Scientist: How does a nanobody grip exposed strands where small polar side chains sit among charged and oily ones? That is the problem posed by this DUF1573 domain-containing protein from Flammeovirgaceae.

The target sequence is MKIITKYILLFSLFLLTSLSHAQENEEDWQELSIQDGVEFVWMKTSSKISGNLNVVIKVKNTNPYKVFVAFEPTFICSEDKEENQPKEEIYLEADTEPSLHSFRVCTLENEPSVELKNLIIRKEN

The starting nanobody is QVQLVESGGGLVQPGGSLRLSCAASGSDLDLFNMGWYRQAPGKQRELVAHIIDDRFIYYADSVKGRFTISRDNAKNTVYLQMNSLKPEDTAVYYCNEARRITIHGGGITVGGYASWGQGTQVTVSS

The two are predicted to dock like this:
Amino acid sequence: MKIITKYILLFSLFLLTSLSHAQENEEDWQELSIQDGVEFVWMKTSSKISGNLNVVIKVKNTNPYKVFVAFEPTFICSEDKEENQPKEEIYLEADTEPSLHSFRVCTLENEPSVELKNLIIRKEN
Amino acid sequence: QVQLVESGGGLVQPGGSLRLSCAASGSDLDLFNMGWYRQAPGKQRELVAHIIDDRFIYYADSVKGRFTISRDNAKNTVYLQMNSLKPEDTAVYYCNEARRITIHGGGITVGGYASWGQGTQVTVSS
């Protein structure tokens, strides 16, 4: 009985670790925008070294055609503190993997939010 | 101010293995966006692998299935395990830390300030 309990605890710990990685890839995403068949989601991560924040924006083209996408991400770190980033411009094929856009923004703030300014989505050929 | 020091390069036979290390030090360490690049003589520096935090991993097609990027946050170190080495893997390998990165079909764009190591030589030869 103690050996079986030990295996159950070890197996449960391994499964929790695996589920956490999968859930972080799938369940940590927050919807940001859906426009013209292009889906924008984002998530935050914190540095395991400093506790500072990183934001990842995922952009997925669900159209059956190639698109050009341009946007200016703006990060609201706290109250009236904003951190703007240079414009992102990218071409997304119909059957390609989503793009990932990673930004080290906001220091020591706990609750960033994301806005997309000057969003352009254009069908290409 | 991030300083990066690569190590673990050397001479190895085809089919052999090496493990590269990239030790980071300095102030303002966050290490969100870490990568390995390589440059053969007379060629452009090319992407090998990138890791965002400990969650998102990207490999160049030429190394998929043979190379593995990983990180040890307690040691501020990023690794590149290189297996099944080929003569075309011969290059100086550089690690990098970037404040901004974009991963999209077939490529990576590094933006903002990026820190680079001095490089470590990998030579795959009979």

Colleague: It has to balance hydrogen bonding against close fit. All structures and outcomes here are computed, not measured. Numbering runs sequentially along each chain, without an antibody scheme.

Scientist: What does the binder mutant N33Q/T102Y do?

Colleague: It is predicted to impair binding. In CDR1, N33 hydrogen-bonds to target S102, while the longer glutamine finds no steady partner. In CDR3, tyrosine still touches target H101 but loses threonine's hydrogen bonds to it and to target E88. Either loss could matter.

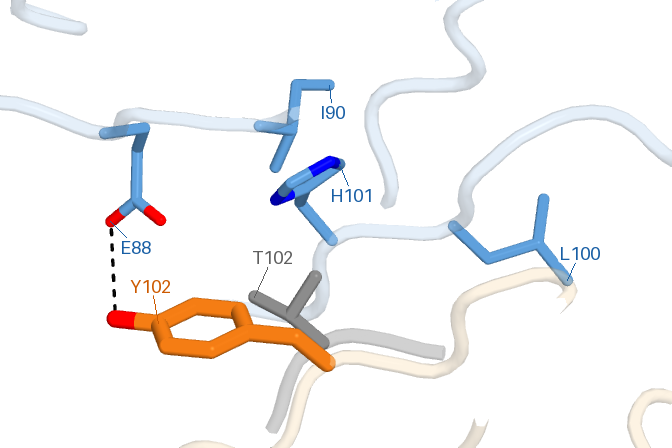
T102Y near target E88 and H101, with the old side chain gray, the new one orange and the target's residues blue. Throughout, dashed lines are the polar contacts of just the one model drawn; the discussion ignores those that don't recur across predictions.

Scientist: And D53L/G105P?

Colleague: Predicted affinity increases. In CDR2, position 53 trades a salt bridge with target K48 for leucine's contact with target T45 and N54. In CDR3, proline rests against target T96 and E97, where glycine only grazes T96. Added surface contact and a stiffer loop may both help. This becomes the running best.

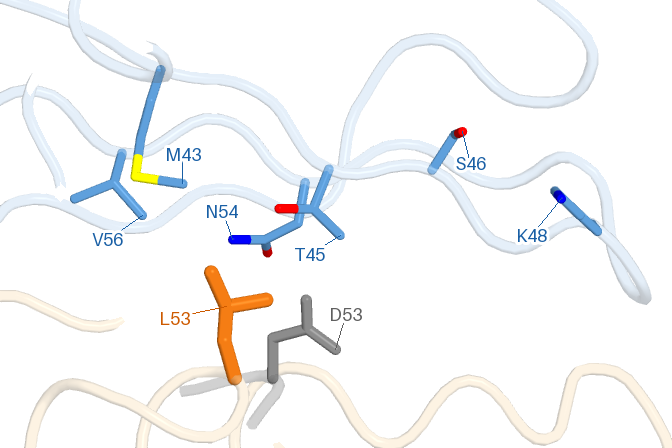
D53L with target T45, K48 and N54.

Scientist: What about I52L/R99S?

Colleague: Predicted binding is essentially unchanged. Leucine in CDR2 keeps contact with target S102 and adds target V56. Serine in CDR3 keeps the backbone hydrogen bond to target R104 and removes a positive charge beside it. Binder N33 loses a hydrogen bond to target N54, though, so gains and losses may cancel. Neither edit is kept.

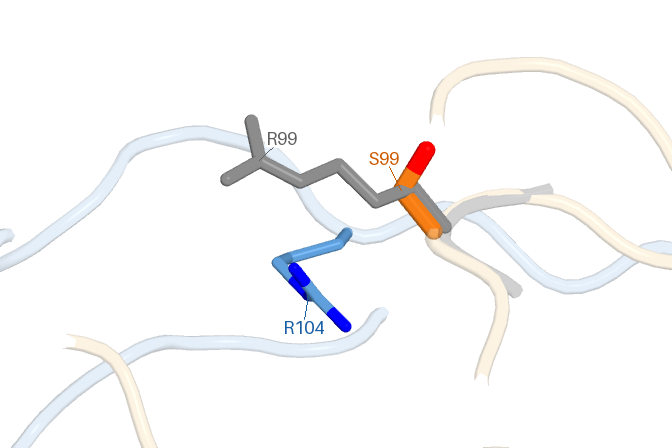
R99S beside target R104.

Scientist: How does F32M/N33D fare in CDR1?

Colleague: Predicted binding is reduced. F32 spreads across target S46, S47, N52, L53, N54 and R104, whereas methionine reaches only S47 and N54. Aspartate retains the hydrogen bond to target S102 but not to N54. A flexible chain probably covers this patch less well than a flat ring.

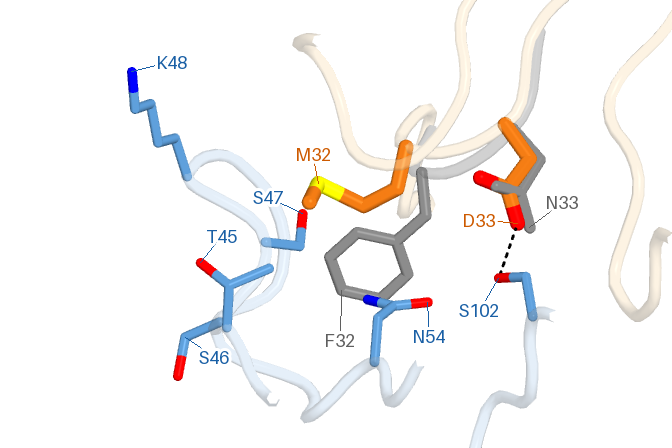
F32M/N33D near target S47, N54 and S102, with the old binder laid onto the new pose.

Scientist: Suppose CDR3 carries R99Y/T102Y.

Colleague: Predicted affinity decreases sharply. Y99 preserves the backbone bond to target R104. Y102 lies against target E88 and H101 without hydrogen-bonding to either, so its hydroxyl appears to be no substitute for threonine's, though Y99 may share the blame.

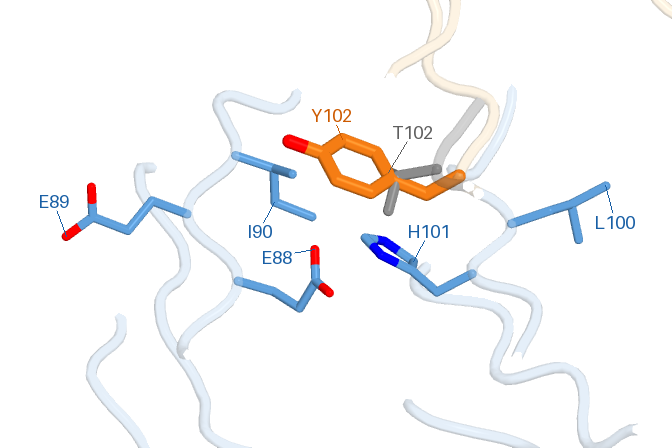
T102Y with target E88, I90 and H101.

Scientist: What happens with D30E/F32I?

Colleague: That mutant is predicted to impair binding greatly. Glutamate in CDR1 adds hydrogen bonds to target S47 and S50 but loses aspartate's salt bridge to target R104. Isoleucine touches only target N54. The new polar bonds apparently cannot offset losing the ring and the charge pair.

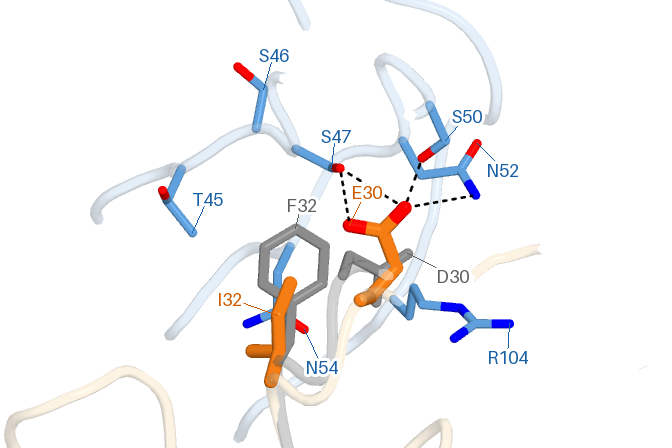
D30E/F32I among target S47, S50, N52, N54 and R104.

Scientist: And F32W/R100K?

Colleague: Predicted binding is much reduced. Tryptophan keeps most of phenylalanine's partners, except target R104. Lysine in CDR3 keeps the salt bridge to target E88 but loses arginine's contact and hydrogen bond with target P86. Binder I52 and R55 also lose contacts, so keeping aromaticity and charge seems insufficient when the shapes change.

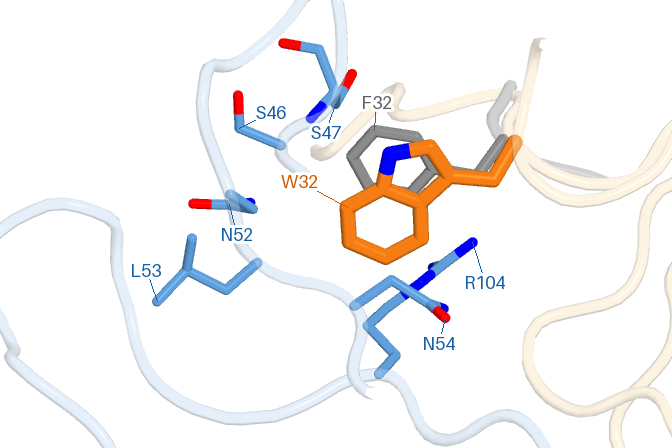
F32W near target S46, N52, N54 and R104, with the old binder laid onto the new pose.

Scientist: What does E97D/T102W do in CDR3?

Colleague: It brings a large decrease in predicted affinity. The shorter acid still pairs with target R104. Tryptophan contacts target E88, I90 and H101, but threonine's hydrogen bonds are gone. Extra bulk seems a poor exchange for them.

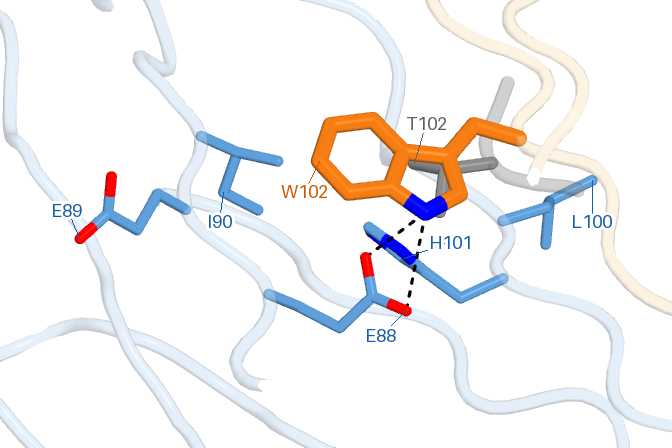
T102W with target E88, I90 and H101.

Scientist: How about I52S/T102I?

Colleague: Predicted binding is reduced. Serine no longer makes steady contact with target S102. Isoleucine branches like threonine and touches target E88 and H101, but has no hydroxyl to bond with them. That points to polarity as well as size at 102, although the edit at 52 confounds the comparison.

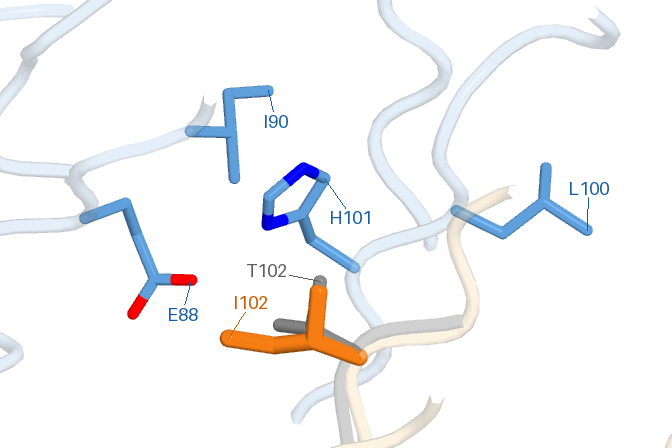
T102I near target E88 and H101.

Scientist: What comes of L29S/I101V?

Colleague: The pair is predicted to improve binding. In CDR1, L29 has no steady contact and serine merely brushes target I49. In CDR3, valine keeps the backbone pairing with target S102 and adds a hydrogen bond to that residue through its own backbone. A smaller side chain may let the strands settle together, but the credit cannot be divided. This is now the running best.

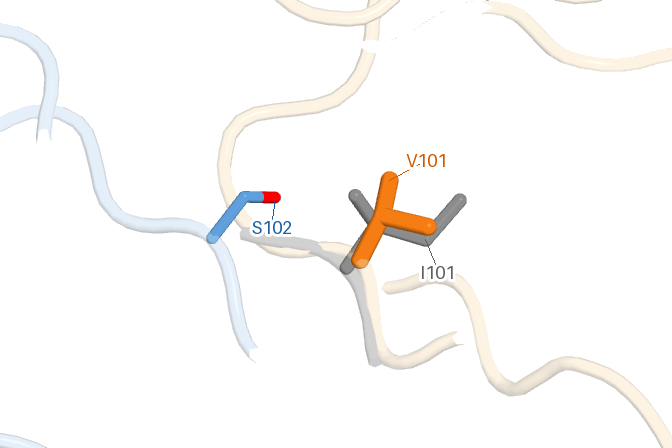
I101V beside target S102.

Scientist: And R99S/H104Y, both in CDR3?

Colleague: Predicted binding is improved. In this background R99 makes only glancing contact, while serine lies against target R104 and restores the backbone bond. Tyrosine hardly reaches target S99, which histidine touches. Relief of charge repulsion is plausible, but R99S gives no net predicted gain alongside I52L, so the partner edit or background matters. Both edits join the running best.

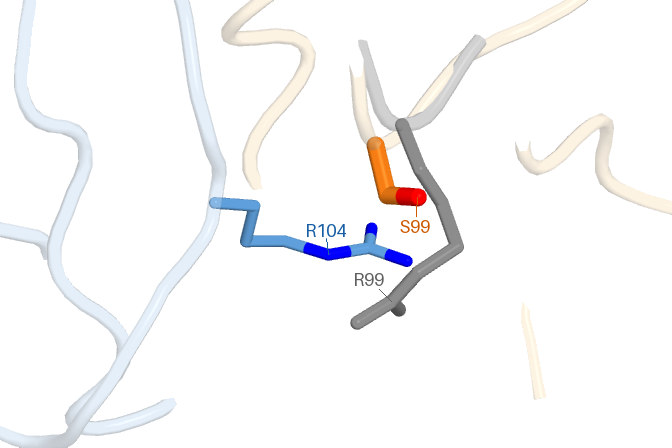
R99S next to target R104.

Scientist: What does I52L/R100Y give?

Colleague: Predicted affinity decreases. Leucine touches target S102 as isoleucine does. Arginine extends along target Q85, P86 and F103, but tyrosine keeps only F103. That shorter span is the likelier cause.

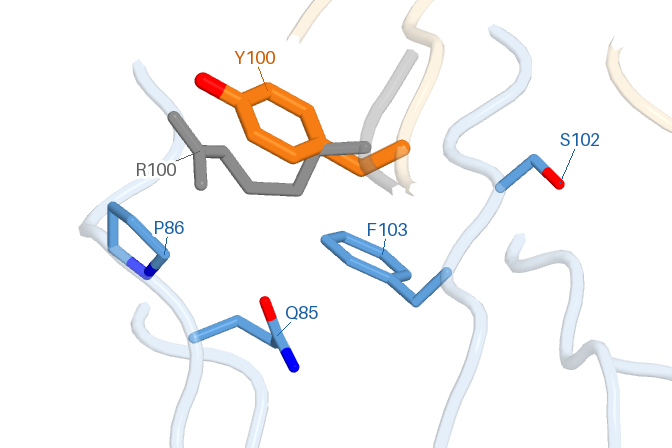
R100Y with target Q85, P86 and F103.

Scientist: How does I52P/E97I turn out?

Colleague: It is predicted to impair binding. Proline shifts the contact from target S102 to target L100 and may strain CDR2. Isoleucine at 97 touches target R104 but cannot form glutamate's salt bridge, probably leaving that charge less well compensated.

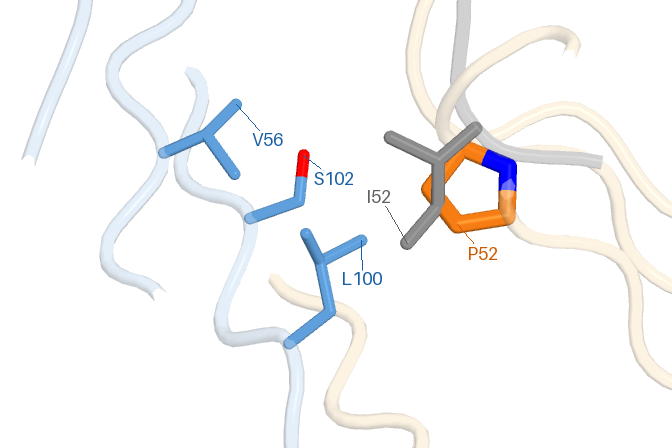
I52P near target L100 and S102.

Scientist: What about V101Y/I103T in CDR3?

Colleague: Predicted binding is greatly reduced. Both positions keep their backbone bonds, to target S102 and L100 respectively, so their own contacts don't explain it. The effect may be indirect, since binder F32 loses target N52 and R104, and binder N33 loses target N54.

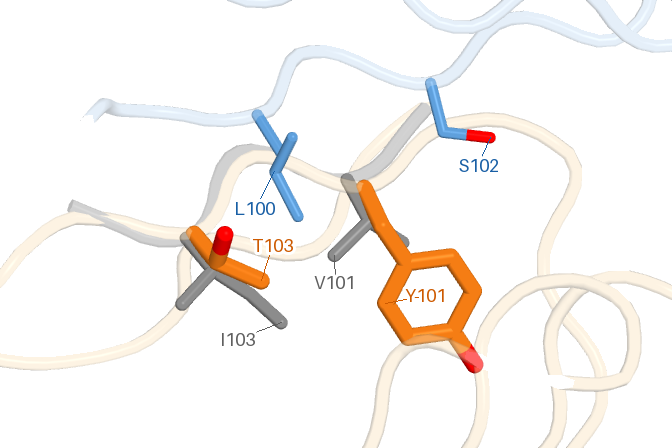
V101Y/I103T alongside target L100 and S102.

Scientist: And I52L/R100H?

Colleague: Predicted affinity decreases. Leucine again holds target S102. Histidine touches target F103 and gains a hydrogen bond to target E88, yet gives up Q85 and P86. As with lysine and tyrosine, losing arginine's reach to P86 may contribute.

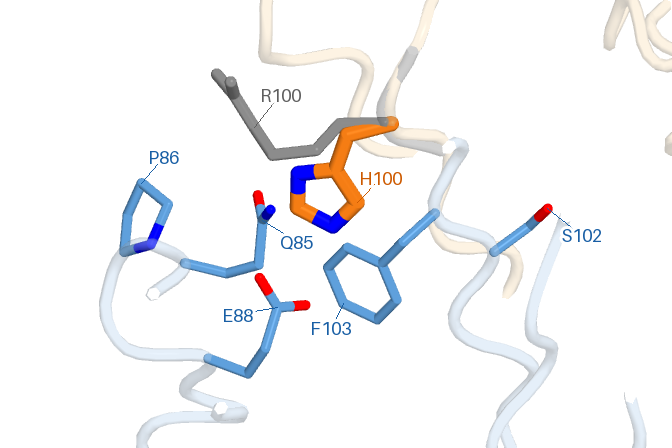
R100H among target Q85, P86, E88 and F103.

Scientist: What does F32N/Y104Q do?

Colleague: Predicted binding is heavily reduced. Asparagine retains only target N54 from the ring's broad footprint. Glutamine gains contact with target I90 and S99, but that probably cannot repay the uncovered patch.

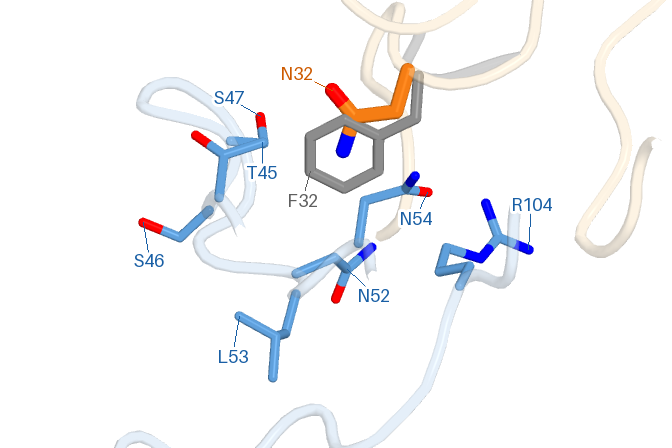
F32N with target T45, S46, N52, N54 and R104.

Scientist: How does D28F/F56N fare?

Colleague: It is predicted to impair binding. In CDR1, D28 just skims target S50, and phenylalanine bonds to target N52 through its backbone, with no steady ring contact. In CDR2, asparagine keeps target L100 but loses target W29, suggesting that this oily spot suits a ring.

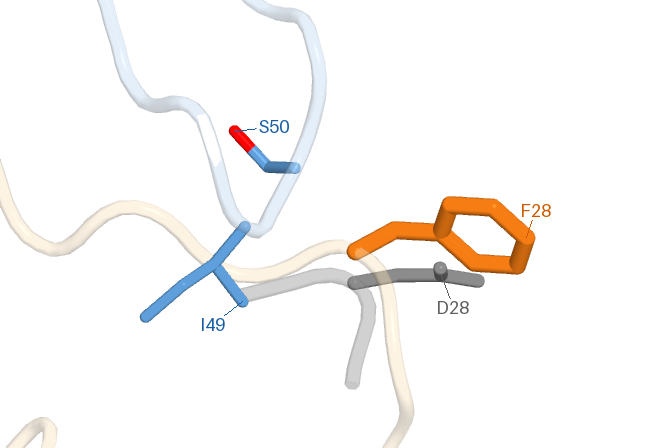
D28F near target I49 and S50.

Scientist: Which design comes out best overall?

Colleague: The one carrying L29S/D53L/R99S/I101V/H104Y/G105P. Its predicted binding is greatly improved over the start, and its modelled interface is confident.

Its sequence is QVQLVESGGGLVQPGGSLRLSCAASGSDSDLFNMGWYRQAPGKQRELVAHIILDRFIYYADSVKGRFTISRDNAKNTVYLQMNSLKPEDTAVYYCNEASRVTIYPGGITVGGYASWGQGTQVTVSS

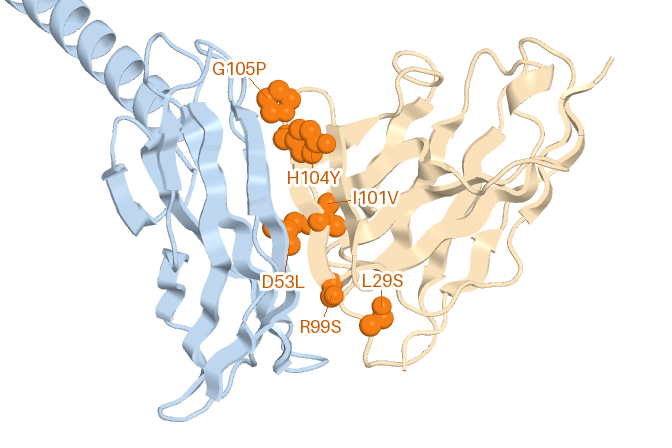
The whole final complex, with the target pale blue, the binder pale orange and the side chains that differ from the start as orange spheres.

Scientist: So what does this target want from a binder?

Colleague: The predictions favor a CDR3 that pairs like a strand, with binder S99, V101 and I103 backbone-bonded to target R104, S102 and L100. Along it, they favor a small hydroxyl side chain at 102 for target E88 and H101, a long arginine at 100 reaching target P86, and an acid at 97 for target R104. Binder P105 rests on target L92, T96 and E97.

In CDR1, they favor phenylalanine at 32 across the patch around target N52 and N54, with short polar D30 and N33 hydrogen-bonding nearby. In CDR2, they favor aliphatic side chains at 52 and 53, against target S102 and T45, and a ring at 56 for target W29 and L100.

They argue against replacing binder F32 or R100, putting bulky or nonpolar residues at 102, or enlarging 101. Because every edit comes paired with another, each preference for a single position remains an inference.